# Fitting a minibinder to a bacterial HEPN domain protein

A lone histidine sits on a loop in a site otherwise built from helices. The site belongs to our target, a bacterial HEPN domain-containing protein, and the binder is a 64-residue miniprotein.

The target sequence: MAKLAQAWQRSSREDFKVAKSLFDNKHYAYCLFFCHLAVEKALKRIYLLRQQKLPPFVHNLVRIADESGLQLDNALRMDLQELTTFNIKARYEIVKAQFHRQANKSYTQKWPTRSTEILNLLKKAR

The starting binder: MSEEERKEIEEKVMRAAEEVVKKQGEDPAFSGLDFIRIFKKYGVDLLKDIGIVFDVFAKYEAQQ

Predicted structure:
Amino acid sequence: MAKLAQAWQRSSREDFKVAKSLFDNKHYAYCLFFCHLAVEKALKRIYLLRQQKLPPFVHNLVRIADESGLQLDNALRMDLQELTTFNIKARYEIVKAQFHRQANKSYTQKWPTRSTEILNLLKKAR
Amino acid sequence: MSEEERKEIEEKVMRAAEEVVKKQGEDPAFSGLDFIRIFKKYGVDLLKDIGIVFDVFAKYEAQQ
């Protein structure tokens, strides 16, 4: 359990480095996808540490957080809801083109910053 | 990009994708840096050709 929690913490940091690199290279939709992955792994680590069992195999960040025992204020819940959609939209071909048009610089630029804030909060929440 | 250049990249992407699928199945903490490392091994700059890479993986997921 401790080995897996450490692996998720490292993998979360690595995904976020990829997200930032993708933003710098103007790959905004893929930046958002990796922001989701980084936060998902951070939440799965918290779930594992708090519940002492494997988290569910889902991409819904609010569900992982709620079932882990974290208390979410409304702002964080809304952010996790929106982050959750980035995984779904990036994967499905029918909606993918629409998501790539929506994910321009103006929309995307807040999410690396907001993801940093969320990841720091989750690191402290242990 | 020429048709020949794209075809070469797609072949390399397919080979790298096969290794990625295998490694993801073995490692629940597989990361984006692991992605980049594998694609670099096959001569693919992931950041340059990320759209081709994701299109290949969309096909793998649709076949599952």

All structures and binding effects here are computed by a model, not measured. Each mutant carries one or more replacements and is compared with the template, the best design up to that point. At the outset, the model cannot place the binder on the target with confidence.

## 1. What does tyrosine do at position 33?

With L33Y, in the binder's second helix, the modelled interaction gets weaker. Tyrosine swaps leucine's branched chain for a larger, more polar ring, but neither version docks reliably, so contacts cannot explain the loss.

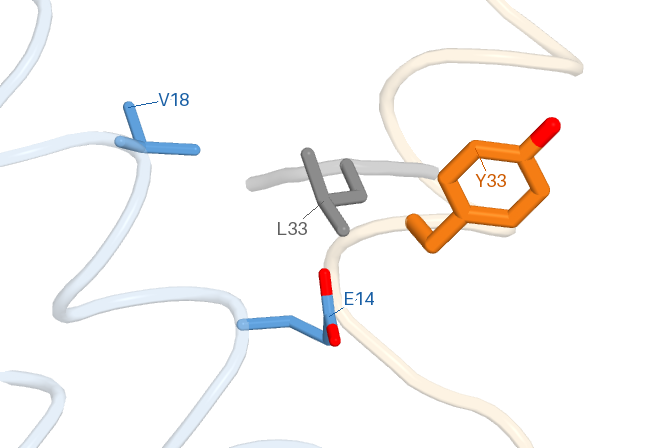
L33Y near target Glu14 and Val18, with the old side chain in gray, the new one in orange and target residues in blue. Here and below, any dashes link polar atoms that lie close in one sampled model; the text counts only contacts that most of the models share.

## 2. How does arginine fare at position 54?

The predicted effect of F54R is negative. An aromatic ring in the binder's third helix becomes a flexible, positively charged chain. The pose is uncertain before and after, which leaves the cause open.

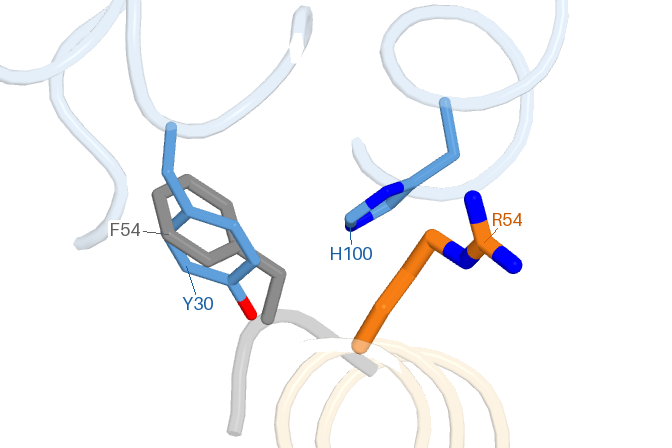
F54R with target Tyr30 and His100, the old binder overlaid on the new pose.

## 3. What happens when positions 33 and 54 change together?

Pairing L33N with F54L makes the modelled interface deteriorate. One position turns polar and the other loses its ring, but without a dependable pose or separate tests, neither can be singled out.

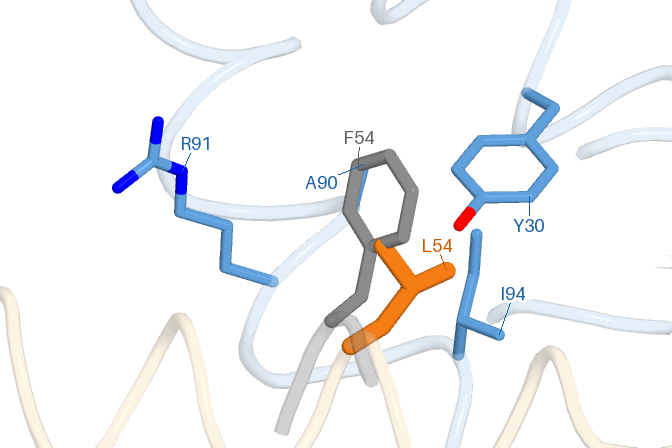
F54L with target Tyr30, Ala90, Arg91 and Ile94, the old binder overlaid on the new pose.

## 4. What about tryptophan at position 50?

I50W weakens the modelled interaction. It puts a much bulkier side chain on the third helix, and the binder's placement remains too doubtful to read contacts from. The starting design is still the template.

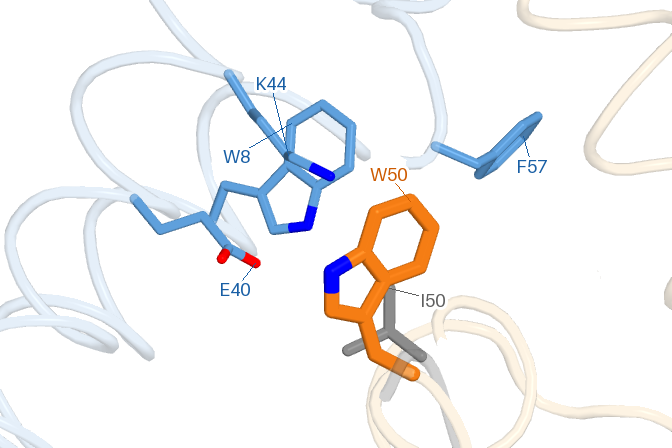
I50W with target Trp8, Glu40, Lys44 and Phe57, the old binder overlaid on the new pose.

## 5. What does removing the charge at position 61 do?

With E61Q, the modelled interaction gets far stronger, and this mutant becomes the template. The binder now has a credible pose, yet its new Gln61, late in the third helix, makes no lasting contact with the target. Losing a negative charge may help indirectly, but the contacts do not show how.

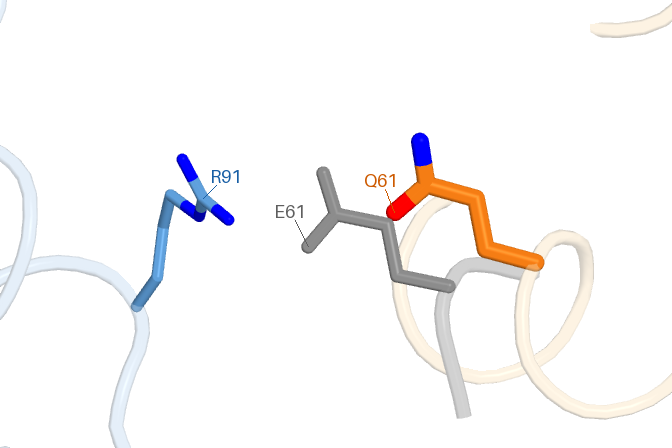
E61Q shown with target Arg91.

## 6. How does asparagine compare with phenylalanine at position 54?

F54N has a large negative predicted effect. In the template, binder Phe54 rests against the target's Tyr30 and Phe33, and with asparagine the pose becomes unreliable. A small polar amide is probably a poor substitute for a ring on this aromatic surface.

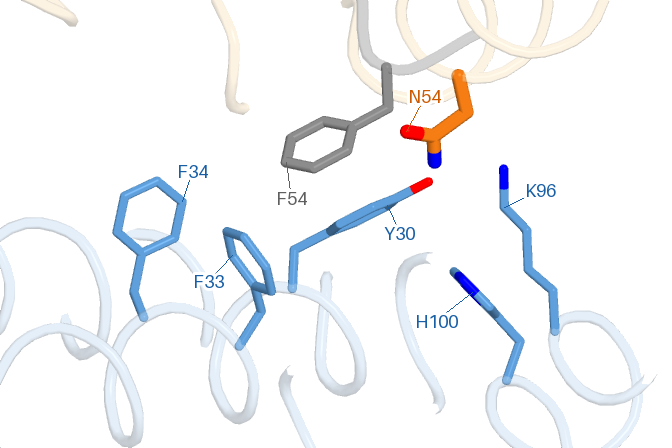
F54N overlaid on the earlier pose, with target Tyr30, Phe33, Phe34, Lys96 and His100.

## 7. What does phenylalanine do at position 28?

The modelled interface deteriorates with P28F. Binder Pro28, in the loop before the second helix, lies against target Leu4 and makes a backbone hydrogen bond to Trp8. The mutant has no well-defined placement. Proline restricts the backbone, and may hold the loop in a shape that suits this helix of the target.

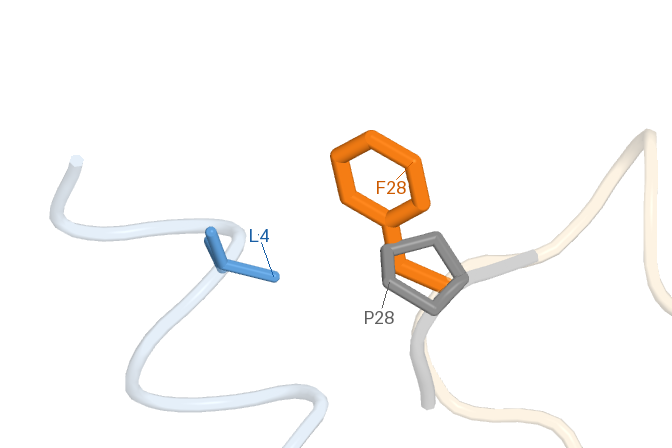
P28F beside target Leu4.

## 8. What does a hydroxyl change at position 29?

A29S makes the modelled interaction much weaker. Binder Ala29 tucks against target Ala7 while its backbone hydrogen-bonds to Ser11; with serine, the model can no longer dock the binder convincingly. The spot may be too snug and nonpolar for a hydroxyl, which is costly to bury without a partner.

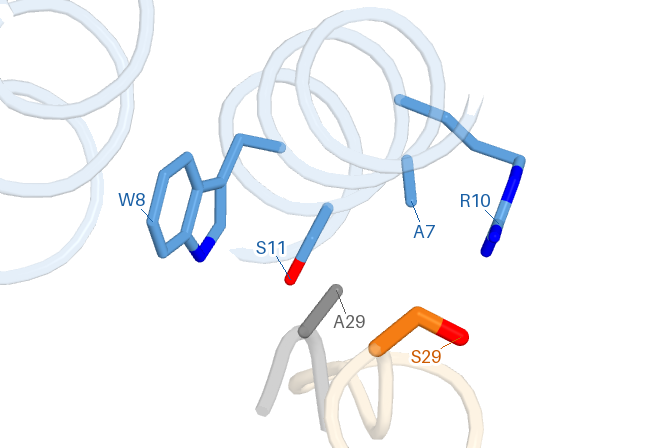
A29S overlaid on the earlier pose, with target Ala7, Trp8, Arg10 and Ser11.

## 9. How does leucine fare at position 39?

The predicted effect of F39L is strongly positive, and it joins E61Q in the template. Neither side chain at this second-helix position touches the target consistently, and binder Leu47 even loses its contact with target Ser21. The contacts do not account for the gain, though a change in the binder's own packing is one possibility.

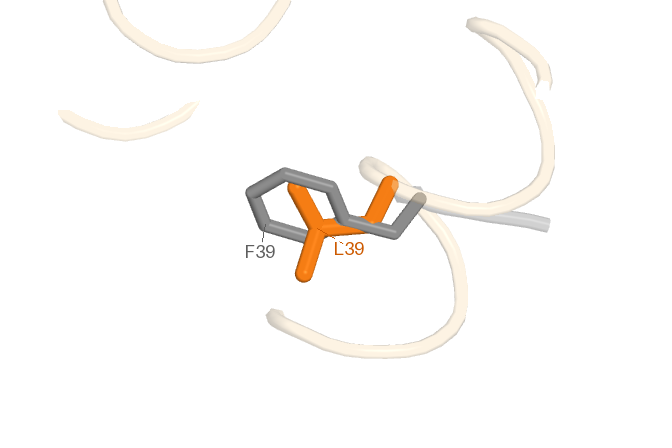
F39L, with no target residue near enough to be drawn.

## 10. What follows from proline at 29 and aspartate at 47?

With A29P and L47D, the modelled interface deteriorates sharply. Binder Pro29 touches target Ala7, Trp8, Ser11 and Lys41, but loses alanine's backbone hydrogen bond to Ser11, consistent with proline's lack of an amide hydrogen. In the third helix, Asp47 still hydrogen-bonds to target His27 but gives up leucine's contact with Leu22.

The binder also shifts. Its Pro28 loses its hold on target Leu4 and Trp8, and its Ser31 stops leaning on Ser11. Meanwhile its Phe54 reaches target Ala90, and its Phe57 meets Phe33 and Phe34. These new contacts apparently do not compensate, and either replacement could be responsible.

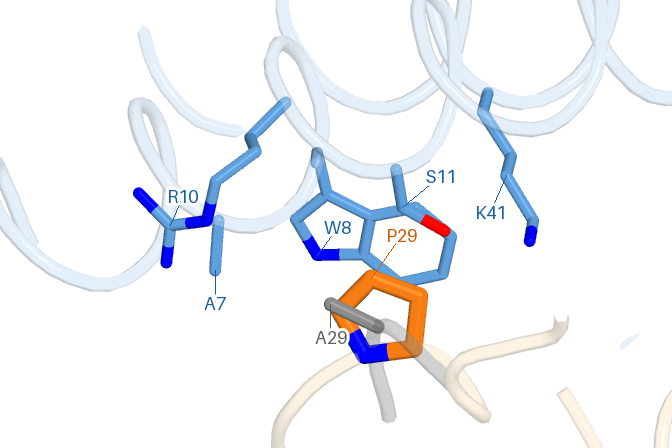
A29P among target Ala7, Trp8, Arg10, Ser11 and Lys41.

## 11. What do leucine at 50 and asparagine at 55 do?

I50L with D55N leaves the modelled interaction far weaker. On the third helix, binder Ile50 fits against target Leu22, His27 and Tyr30, whereas the differently branched leucine misses Leu22. Binder Asp55 forms a salt bridge with target Lys96, while neutral asparagine holds no stable contact. Binder Phe54 also slips off target Phe33. Both packing and charge pairing suffer, and their shares cannot be separated.

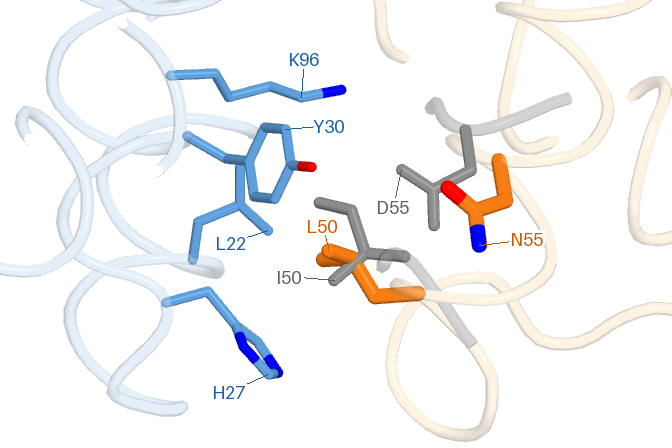
I50L and D55N with target Leu22, His27, Tyr30 and Lys96.

## 12. What does tyrosine at 33 do in the current template?

This time L33Y leaves the modelled interface about as good as before, and it is not adopted. Binder Leu33 lies against target Glu14 and Val18, and tyrosine extends that reach to Lys17. The extra contact brings no clear benefit, but the penalty seen in the starting design is gone: a replacement's effect depends on the surrounding sequence.

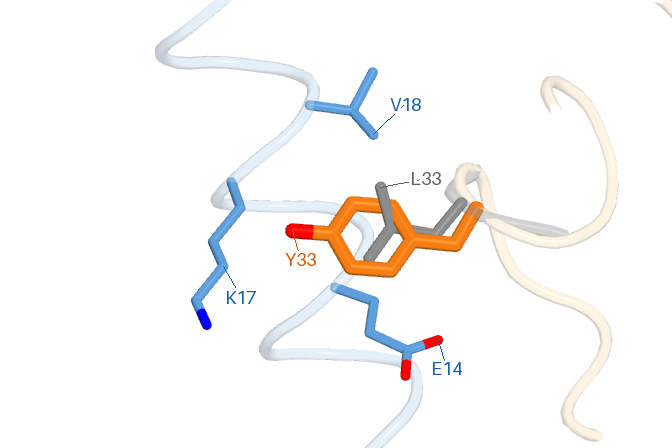
L33Y against target Glu14, Lys17 and Val18.

## 13. What if tyrosine at 33 comes with isoleucine at 47?

The modelled interface improves with L33Y and L47I, and both enter the template. Binder Tyr33 again adds target Lys17. Ile47 keeps the contact with target Leu22 and the backbone hydrogen bond to His27, and also meets Ser21 and Asn25. Elsewhere, binder Phe54 gains target Phe34, while binder Ile36 leaves Val18.

Since L33Y alone changes little, the difference points to L47I, whose branch near the backbone may fit this helix end better. Whether it needs the tyrosine is untested.

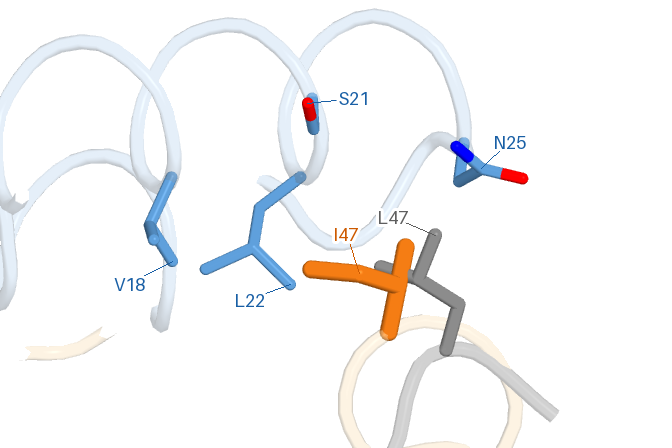
L47I with target Val18, Ser21, Leu22 and Asn25.

## 14. How does methionine compare with glycine at position 51?

The predicted effect of G51M is roughly neutral, so the template stays. Binder Gly51, in the third helix, only grazes target Tyr30, and methionine settles against that ring. There seems to be room here, but little reward for filling it.

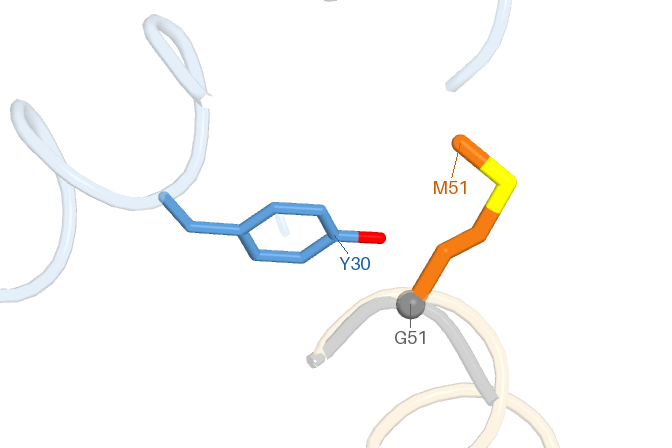
G51M beside target Tyr30.

## 15. What about leucine at 54 with asparagine at 55?

Combining F54L and D55N has a strongly negative predicted effect. Binder Phe54 spans target Tyr30, Phe33 and Phe34, but the smaller leucine reaches only Tyr30. Asn55 hydrogen-bonds to target Lys96 in place of aspartate's salt bridge. Reduced aromatic coverage and lost charge attraction are both plausible causes, and neither replacement is tested alone.

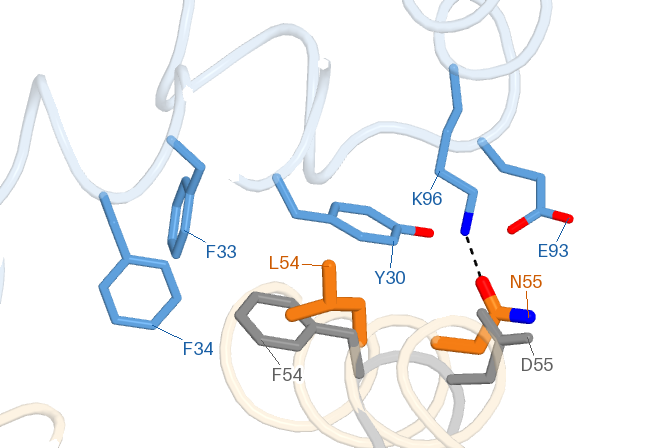
F54L and D55N with target Tyr30, Phe33, Phe34, Glu93 and Lys96.

## 16. What do lysine at 24 and proline at 51 change?

With Q24K and G51P, the modelled interaction is essentially unchanged, and neither is kept. Position 24, in the binder's first helix, has no persistent target contact with either residue. Pro51 nestles against target His27 and Tyr30, and binder Lys48 gains a backbone hydrogen bond to His27, but binder Phe54 loses target Phe34. These gains and losses may cancel.

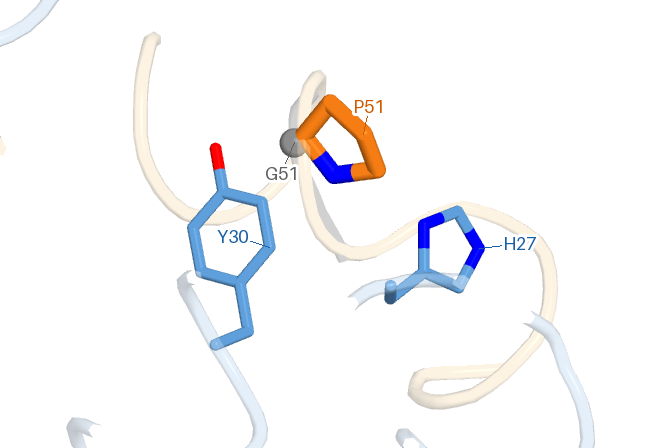
G51P next to target His27 and Tyr30.

## 17. How does aspartate fare at position 31?

The modelled interaction gets much weaker with S31D. Binder Ser31, in the loop, sits against target Ser11 and Glu14 and hydrogen-bonds to the latter. With aspartate, the pose is no longer trustworthy. A likely reason is that a hydrogen-bond donor gives way to a negative charge beside the target's acidic Glu14 and Asp15.

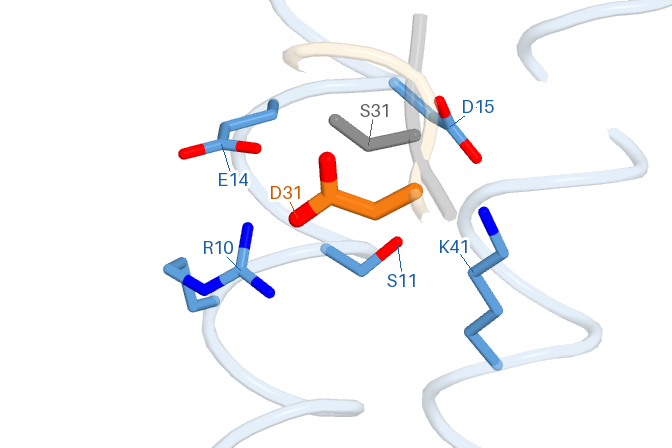
S31D overlaid on the earlier pose, with target Arg10, Ser11, Glu14, Asp15 and Lys41.

## 18. And aspartate at position 33?

Y33D makes the modelled interface deteriorate. Binder Tyr33 covers target Glu14, Lys17 and Val18, while aspartate touches only Glu14, bringing like charges together. Repulsion and the loss of the nonpolar Val18 contact, which both leucine and tyrosine make, probably contribute.

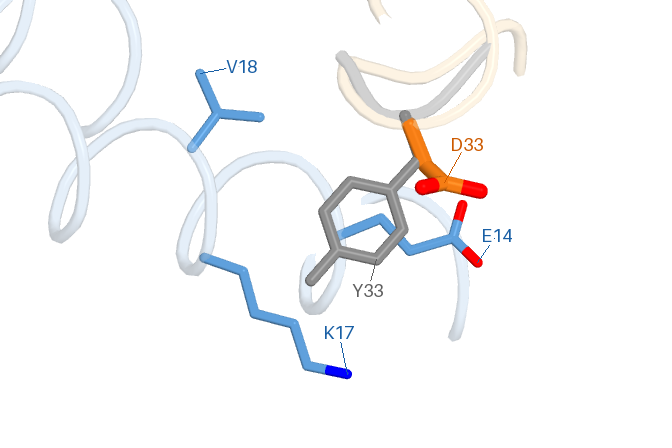
Y33D with target Glu14, Lys17 and Val18.

## 19. What happens with arginine at 47 and methionine at 48?

For I47R with K48M, the predicted effect is large and negative. Binder Ile47 fits against target Ser21, Leu22 and Asn25 and bonds to His27 through its backbone, whereas Lys48 merely brushes His27. The mutant cannot be placed with any certainty. A long, charged arginine in isoleucine's niche is the likelier cause, though the methionine cannot be excluded.

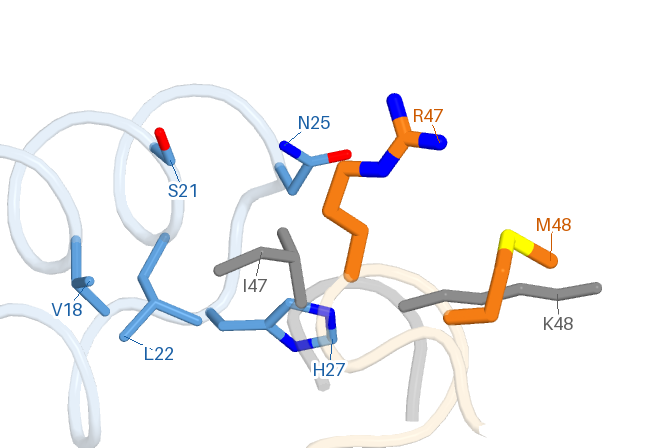
I47R and K48M overlaid on the earlier pose, with target Val18, Ser21, Leu22, Asn25 and His27.

## What this target wants from a binder

The best design is mutant 13, carrying L33Y, F39L, L47I and E61Q. Its modelled interaction is far stronger than the starting design's, and its pose is predicted with confidence.

The final sequence: MSEEERKEIEEKVMRAAEEVVKKQGEDPAFSGYDFIRILKKYGVDLIKDIGIVFDVFAKYQAQQ

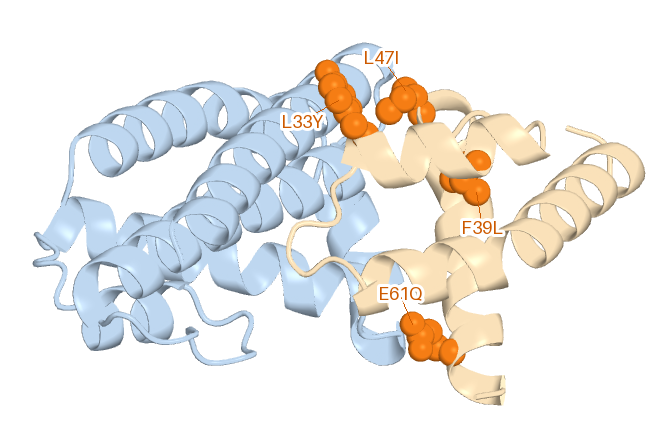
The final complex, with the target in pale blue, the binder in pale orange and the side chains that differ from the start as orange spheres.

The predictions favor a binder loop that follows the target's first helix closely, with proline at 28 against Leu4, alanine at 29 against Ala7 and Trp8, and serine at 31 bonding to Glu14. Backbone hydrogen bonds link binder positions 28, 29, 30 and 32 to target Trp8, Ser11, Lys41 and Asp15, respectively. Position 33 suits tyrosine or leucine over target Val18.

On the binder's third helix, they favor isoleucine at 47 and 50 around target Leu22 and His27, phenylalanine at 54 across Tyr30, Phe33 and Phe34, and aspartate at 55 opposite Lys96. The evidence for Ile50 and Asp55 comes partly or wholly from paired replacements. Position 51 is tolerant. Leu39 and Gln61 bring the largest predicted gains despite making no stable target contact.

The predictions argue against bulk at 28, a hydroxyl at 29, small or polar residues at 54 and, more tentatively, charge at 47. They also disfavor added negative charge at 31 or 33, facing a target Glu14 that already has the binder's Asp34 close by.